Side-chain changes in a minibinder against a Salipiger MerR family regulator

The target was a MerR family transcriptional regulator from Salipiger, or possibly one domain of it, with this sequence: MRIAEFARATGFPVDTLRYYEKIGLIDPPLRDSAGHRVYGDAELRWAEFLHRLRTTGMSISEMLAYARARAEGDATAPERAEMLRQHRAEVAARVANLQECLSVLDTKIATYEAMMSDAKGPDHAAPDHRDQRGTRPQAAE

The starting design was a minibinder of 91 residues: GFREKVEEAMREADDPSDFAVDLLVLAAKEIGILDESVIEELAEYLKRTLESAYGISVEDFVEELARLAEEIGPEEPVMEFVDALKELANR

Co-folded model of the target and the binder:
Amino acid sequence: MRIAEFARATGFPVDTLRYYEKIGLIDPPLRDSAGHRVYGDAELRWAEFLHRLRTTGMSISEMLAYARARAEGDATAPERAEMLRQHRAEVAARVANLQECLSVLDTKIATYEAMMSDAKGPDHAAPDHRDQRGTRPQAAE
Amino acid sequence: GFREKVEEAMREADDPSDFAVDLLVLAAKEIGILDESVIEELAEYLKRTLESAYGISVEDFVEELARLAEEIGPEEPVMEFVDALKELANR
């Protein structure tokens, strides 16, 4: 696929993909007989992975360290796993904080819904119940 | 020097977006030599050349460069370069 289609498929703008190529985060793609960049499935899977790292807050410096280790081959697999474990821990902490924020919002919404039911004499004290969702969602992929 | 690499990047770029990407890459690779006087010289060069090269004002270019840098999220010294260039270009 060509660079415009590759950008749409990966979620990266074209200019971001060009910057990534030039700094070494993405390998230069193969060229067709007309000289156009051509991207295949391996390039797509790599760029989709990078997009997830970026979207979850990994810095470009950290992504470059990961990409350099990956380019060295299987010997760096333990180092790469530790980089991803560290990043996952940071992401998991942010998810837990956001889930706590949702519980606060649920309590506030319930307070206002109780006020609407009590139209003549609202009690503005709300129950403080942190487990409104019941269970924590299991993260996957 | 840095000025010569910028001049070459402008000649090789097809449009201002290509040039903006190349400028960010140059800044990332050359960060150790970028001081305020080099950035001032670059701003004056861009004021003289961007209209004839691409039909764009330096103000519009540095706004686009700053927006692109925020999207890409390069290392902090590169962000500082973009901020300094934008400030100097708007004088």

All structures and binding outcomes described here came from computation, and none was measured in an experiment.

The site centred on a target helix carrying Asp15, Thr16, Arg18, Tyr19, Lys22 and Ile23. From the binder's second helix, Val21, Leu24 and Val25 gathered around target Tyr19, while binder Asp18 and Asp22 formed salt bridges with target Arg18 and Lys22, respectively. From the binder's fourth helix, Leu68 lay against target Asp15, Glu71 against target Pro13, and Ile72 against target Thr16 and Tyr19. Each candidate was made from the best design so far, initially the starting design, and was compared with it.

1. The Ile72Val variant, modelled in complex with the target, was seemingly no different as a binder. Valine is a carbon shorter than isoleucine but is also branched and nonpolar, and it kept the contacts with target Thr16 and Tyr19. With no advantage to show, the change was not carried forward.

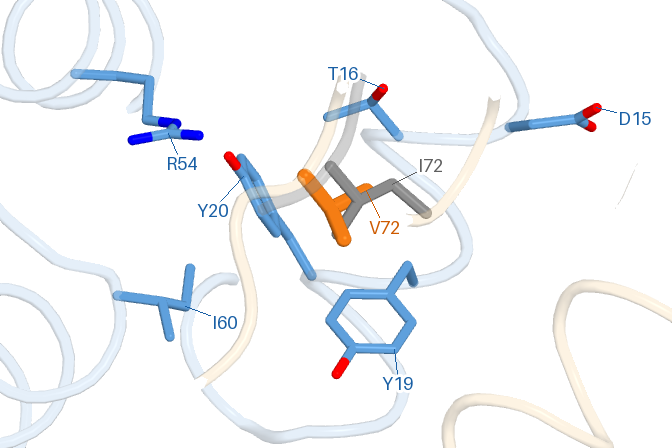
Ile72Val is shown near target Thr16, Tyr19 and Ile60, with the old side chain in gray, the new one in orange and target residues in blue. The close-ups each come from a single predicted structure, whose polar contacts are dashed; the discussion ignores those that don't recur across predictions.

2. Leu24Phe was predicted to be unfavorable for binding. Leucine in the binder's second helix had rested against target Tyr19, whereas the variant could not be placed reliably. Aromatic rings often pair well, but a rigid phenyl ring may have been the wrong shape for this space. Leucine stayed.

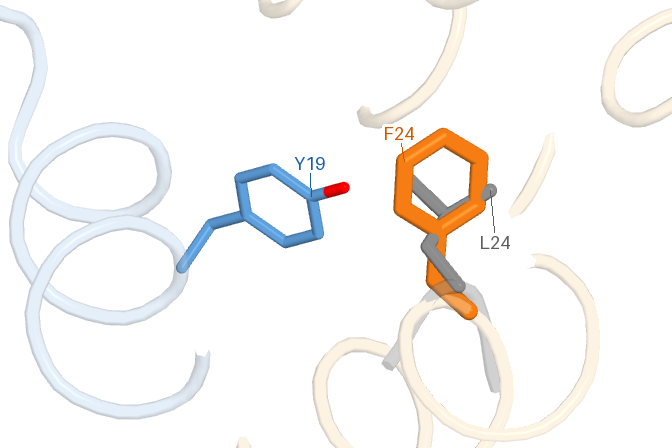
Leu24Phe is shown beside target Tyr19.

3. The binder bearing Ile72Met and Glu75Leu was expected to stick to the target far worse than the best design so far. Binder Ile72 had met target Thr16 and Tyr19, and Glu75, in the loop after the fourth helix, had grazed target Ser61. No dependable arrangement emerged for the variant, and the effects of a more flexible side chain and a lost charge could not be separated.

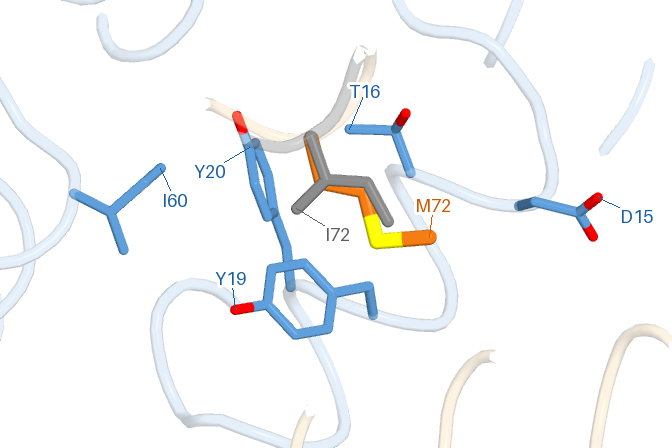
Ile72Met is shown with target Thr16, Tyr19 and Tyr20.

4. The variant with Ile72Trp and Gly73Phe, modelled with the target, seemed a far weaker binder. Gly73 in the binder's loop had lain just within reach of target Arg54 and Ile60. With large rings at both positions, the binder's placement became uncertain. Crowding near target Tyr19 was one possible cause, and loss of glycine's backbone freedom was another.

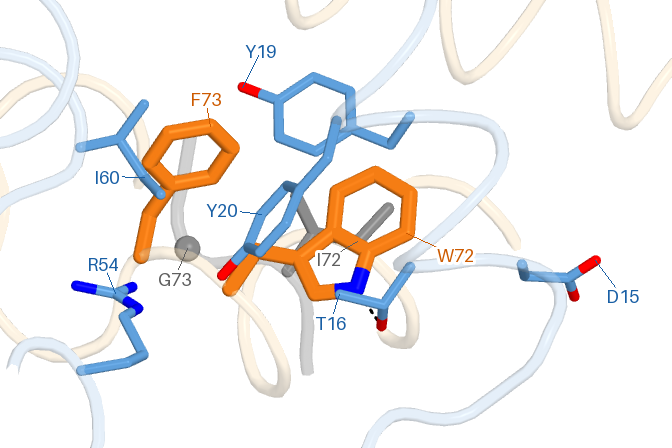
Ile72Trp and Gly73Phe are shown with target Thr16, Tyr19, Arg54 and Ile60.

5. Asp18Tyr with Val25Leu was predicted to be strongly unfavorable for binding. The first change removed the charge that had paired with target Arg18, and the second enlarged a side chain nestled among target Tyr19, Lys22 and Ile23. Either could have done the damage, and the modelled complex was too uncertain to tell.

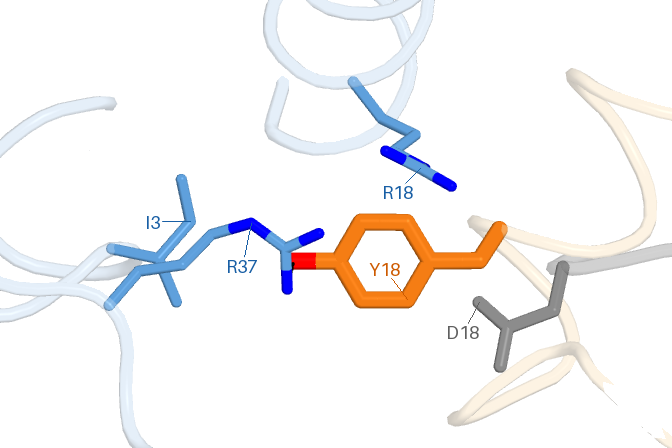
Asp18Tyr is shown with target Ile3, Arg18 and Arg37.

6. The binder bearing Val25Asp and Glu71Val was expected to hold the target far less well than the best design so far. No reliable structure resulted. Aspartate at binder position 25 would have brought a charge into a largely nonpolar contact, where shedding water is costly. However, binder Glu71, which had leaned on target Pro13, was replaced at the same time.

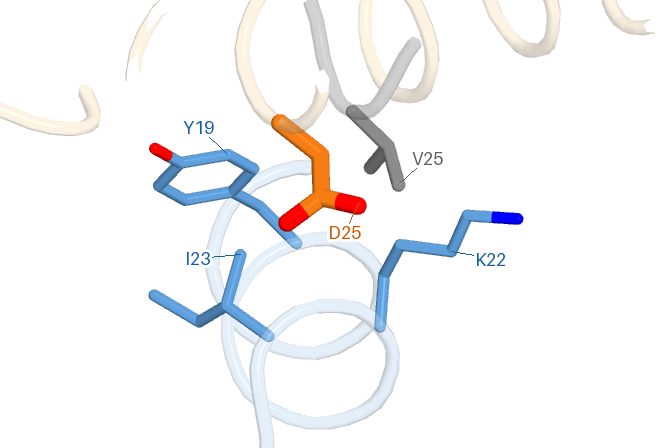
Val25Asp is shown with target Tyr19, Lys22 and Ile23.

7. The variant with Val25Gln and Glu75Gln appeared, in the model, to be a much weaker binder. A longer, polar side chain replaced the valine beside target Tyr19 and Ile23, and the binder's loop lost a negative charge near target Ser61. The new contacts could not be established, so neither change could be singled out.

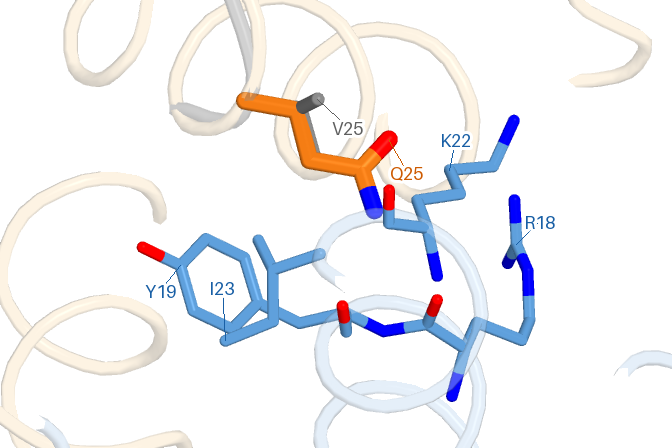
Val25Gln, laid onto the earlier design's pose, is shown with target Arg18, Tyr19, Lys22 and Ile23.

8. Ser17Lys with Ile72Gln was computed to be highly unfavorable for binding. Ser17 in the binder's second helix had only brushed target Asp15 and Arg18. Lysine there might have been repelled by that arginine, while glutamine might have spoiled the nonpolar packing against target Thr16 and Tyr19. Without a trustworthy complex, both ideas remained conjecture.

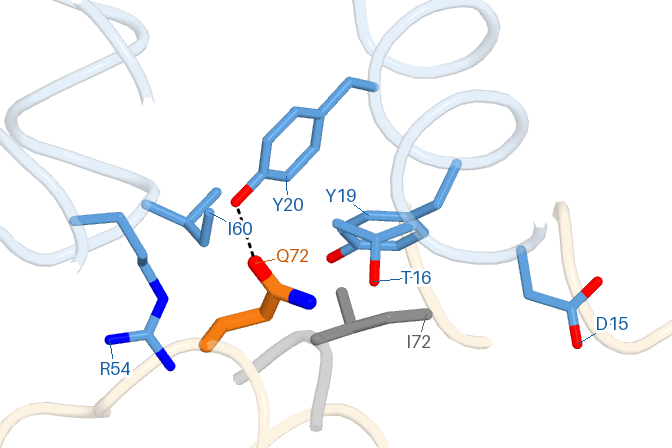
Ile72Gln is shown with target Asp15, Thr16 and Tyr19.

9. The binder bearing Glu75Arg was predicted to stick far worse than the best design so far. Glutamate had made only glancing contact with target Ser61, yet this change alone left the binder without a well-defined position. The inference was that a long, positive side chain suited this part of the loop poorly, however little the original residue had seemed to do.

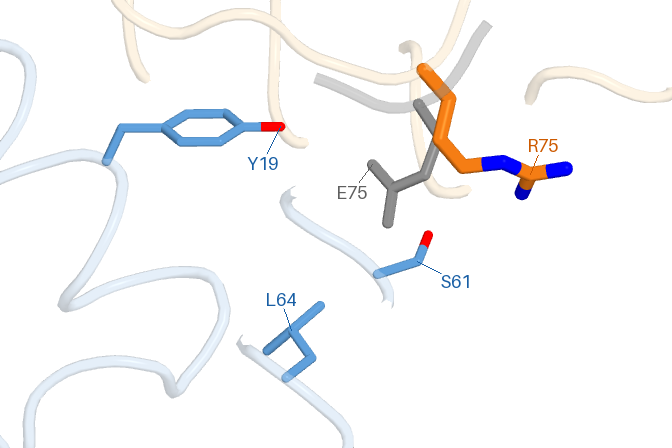
Glu75Arg is shown with target Tyr19, Ser61 and Leu64.

10. The variant with Val21His and Gly73Leu, modelled against the target, was seemingly a far weaker binder. Binder Val21 had sat centrally, against target Asp15, Arg18 and Tyr19, where a larger, polar ring may not have fitted. Leucine may also have constrained the binder's loop. The variant's contacts were too doubtful to distinguish these explanations.

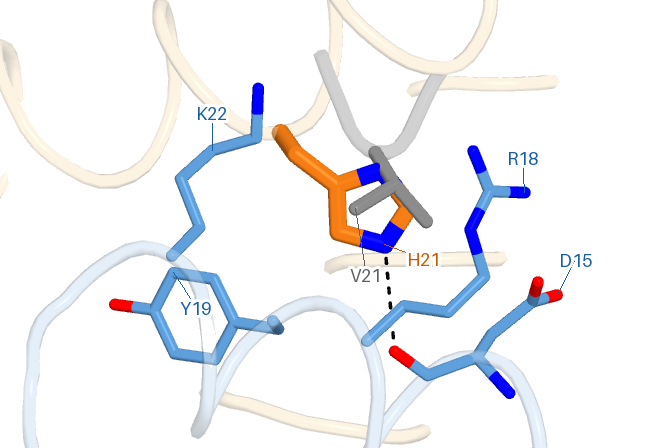
Val21His is shown with target Asp15, Arg18, Tyr19 and Lys22.

11. Ile72Tyr was predicted to be very unfavorable for binding. Isoleucine's packing against target Thr16 and Tyr19 gave way to a complex with no clear geometry. Because this change came alone, it gave more direct evidence than the paired changes that binder position 72 was ill suited to a bulky ring with a polar tip. The starting design remained the best so far.

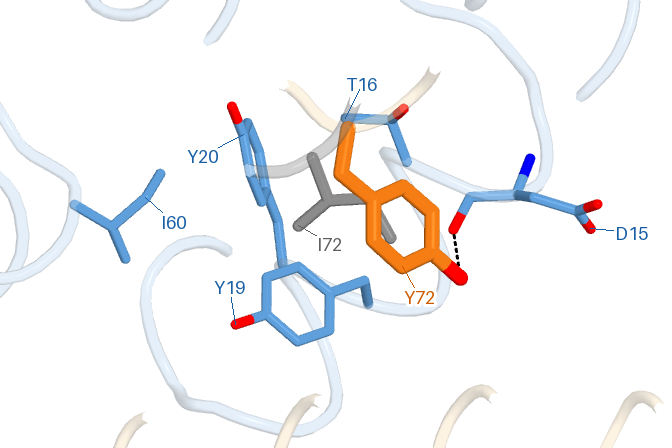
Ile72Tyr is shown with target Thr16, Tyr19, Tyr20 and Ile60.

12. The binder bearing Glu75Asp was expected to stick to the target better than the best design so far. Where glutamate had scarcely reached target Ser61, aspartate formed hydrogen bonds to the backbone of target Ile60 and Ser61 and to the Ser61 side chain, and it also rested against Ile60. These residues begin a target helix, where exposed backbone NH groups typically welcome a negative charge. The shorter side chain probably held the same charge in a better position. Asp75 was carried forward.

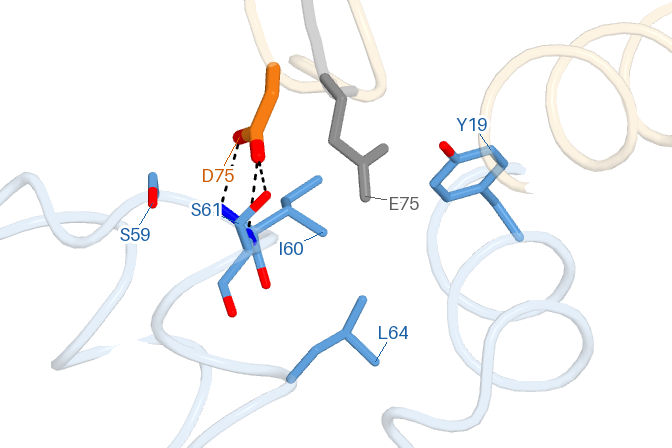
Glu75Asp is shown with target Ser59, Ile60, Ser61 and Leu64.

13. The Leu24Met variant, modelled in the complex, seemed about equal as a binder to the Asp75 design. Methionine lay against target Tyr19 as leucine had. Being flexible and close to leucine in size, it presumably adapted to a space that phenylalanine had not. Leucine was retained.

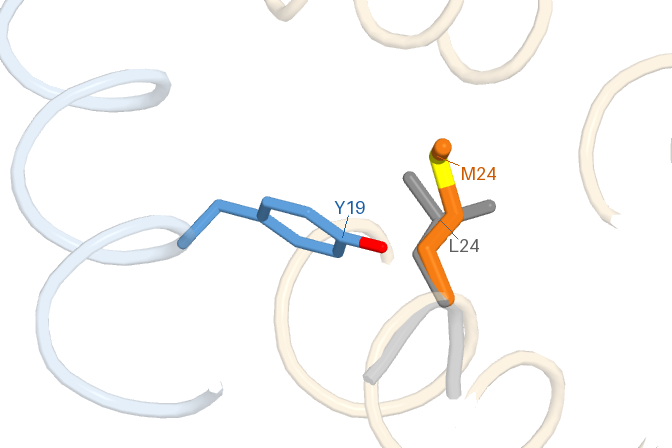
Leu24Met is shown beside target Tyr19.

14. Ile72Phe with Pro74Phe was computed to be strongly unfavorable for binding. Pro74 in the binder's loop had skimmed target Tyr19, Arg54 and Ile60, and neither new ring could be located with confidence. The result agreed with the poor showing of tyrosine at binder position 72, although replacing the proline may have contributed.

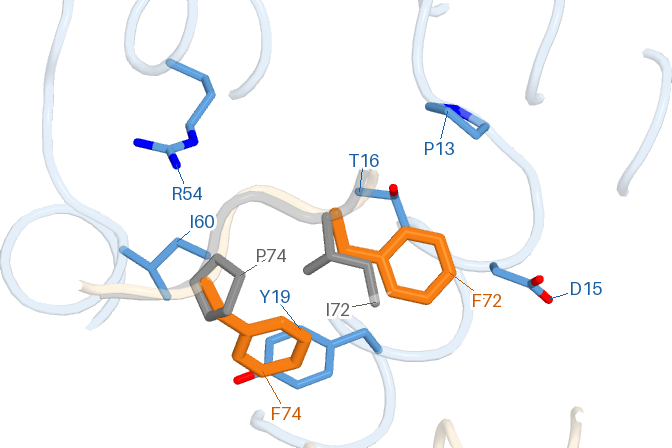
Ile72Phe and Pro74Phe, laid onto the earlier design's pose, are shown with target Thr16, Tyr19, Arg54 and Ile60.

15. The binder bearing Leu68Asn and Glu71Tyr was predicted to hold the target less well than the best design so far. In the fourth helix, tyrosine preserved the contact with target Pro13, but asparagine kept little of leucine's contact with target Asp15. Hydrogen bonds appeared elsewhere, from binder Ser17 to target Asp15 and from the backbone of binder Ile72 to target Arg54. Lost packing may have outweighed them, though neither change was tested alone. Both were dropped.

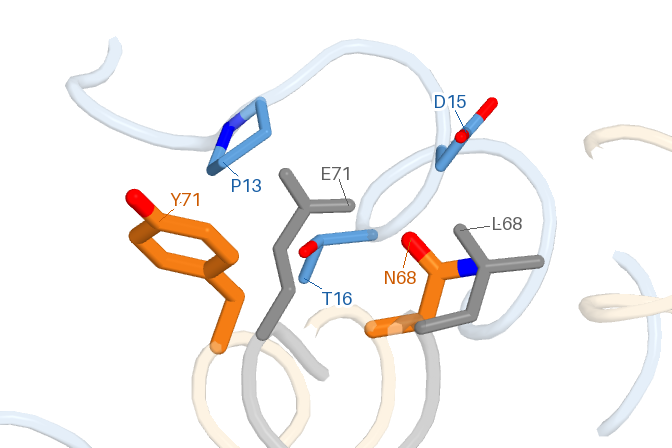
Leu68Asn and Glu71Tyr are shown with target Pro13, Asp15 and Thr16.

16. The Val25Trp variant, modelled with the target, was seemingly a much weaker binder. Valine had fitted among target Tyr19, Lys22 and Ile23, whereas tryptophan yielded no convincing arrangement. The largest side chain probably needed more room than existed between the two helices.

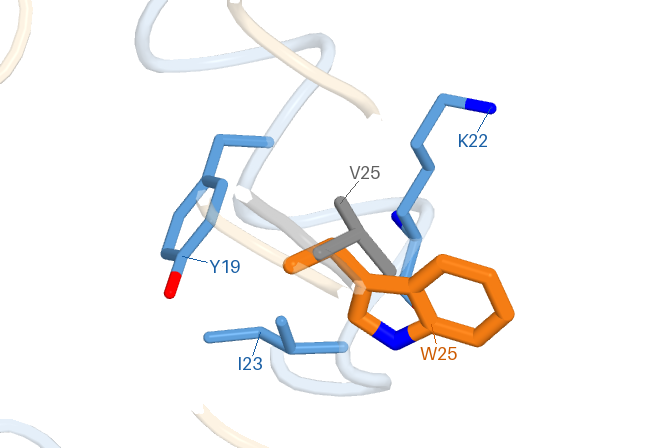
Val25Trp is shown with target Tyr19, Lys22 and Ile23.

17. Pro74Val was predicted to be favorable for binding. Its own contacts did not explain why, since valine touched target Tyr19 and Ile60 only lightly and lost proline's faint contact with target Arg54. However, the backbone of binder Ile72 gained a hydrogen bond to that arginine, suggesting that removing the proline ring let the loop settle differently. Val74 was carried forward with Asp75.

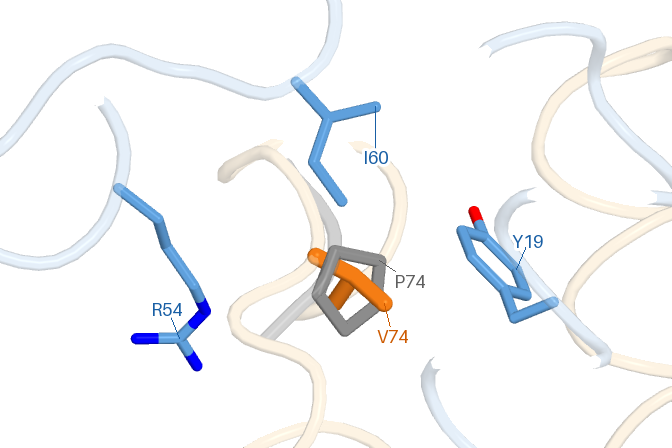
Pro74Val is shown with target Tyr19, Arg54 and Ile60.

18. The binder bearing Val25Ala and Ala28Leu was expected to stick better than the best design so far. Alanine at binder position 25 still met target Tyr19 and Lys22 but gave up Ile23. One helical turn along, leucine took over that contact, replacing an alanine that had hardly reached target Tyr19. Binder Asp22 also gained packing against target Lys22, and the backbone of binder Gly73 formed a hydrogen bond with target Arg54. Shrinking one side chain while enlarging its neighbour may have improved the fit, but the credit belonged to the pair, and both were kept.

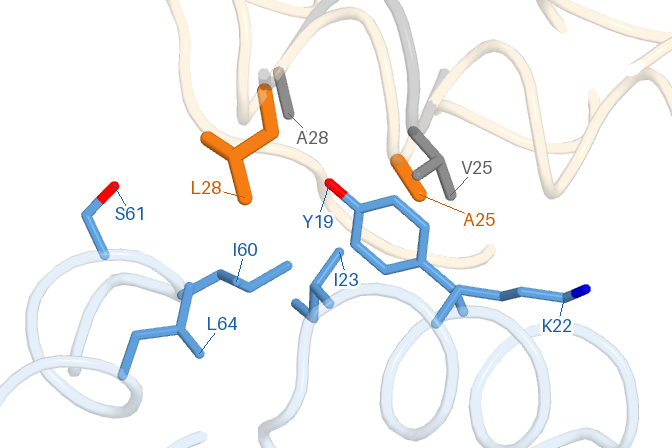
Val25Ala and Ala28Leu are shown with target Tyr19, Lys22, Ile23 and Leu64.

19. The Ile72Val variant of this updated design, modelled in complex with the target, was seemingly a weaker binder. Valine still lay against target Thr16 and Tyr19, but binder Lys29 lost a hydrogen bond to the backbone of target Lys22. The same change had been neutral in the first candidate, so its effect apparently depended on the surrounding sequence, perhaps through a small shift in how the binder sat. Isoleucine stayed.

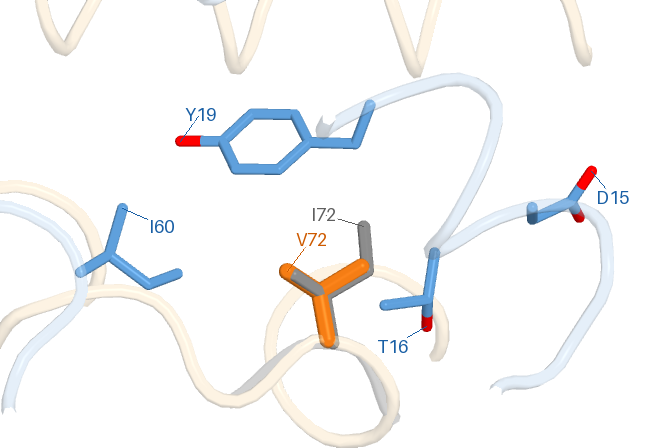
Ile72Val is shown with target Asp15, Thr16, Tyr19 and Ile60.

The best design overall came from candidate 18 and carried Val25Ala, Ala28Leu, Pro74Val and Glu75Asp. It was predicted to bind far better than the starting design, with a confidently modelled interface. Its sequence was: GFREKVEEAMREADDPSDFAVDLLALALKEIGILDESVIEELAEYLKRTLESAYGISVEDFVEELARLAEEIGVDEPVMEFVDALKELANR

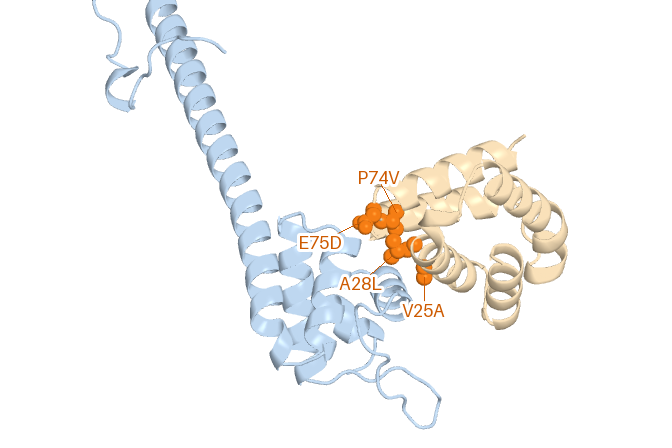
The whole final complex is shown with the target in pale blue, the binder in pale orange and the side chains that differ from the start as orange spheres.

For this target, the predictions favored small and medium nonpolar side chains around target Tyr19, supplied by binder Val21, Leu24, Ala25, Ile72 and Val74, the last of which packed against the tyrosine in the final model. Binder position 24 accepted leucine or methionine, position 72 did best with isoleucine, and alanine at 25 worked in combination with a leucine at 28 that reached target Ile23. Binder Leu68 and Glu71 covered target Asp15 and Pro13, although the glutamate lay close to the like charge of that aspartate.

Around this core, the predictions favored well-placed polar groups, most clearly a short acidic side chain at binder position 75 facing target Ile60 and Ser61. The preferred design also held target Lys22 through a salt bridge from binder Asp22 and a hydrogen bond from binder Lys29 to its backbone, and it offered loop backbone to target Arg54. The predictions disfavored the aromatic rings tried at binder positions 24, 25 and 72, as well as arginine at 75. Polar replacements at 21, 25 and 72 and larger residues in place of Gly73 also looked best avoided, though that evidence came from paired changes.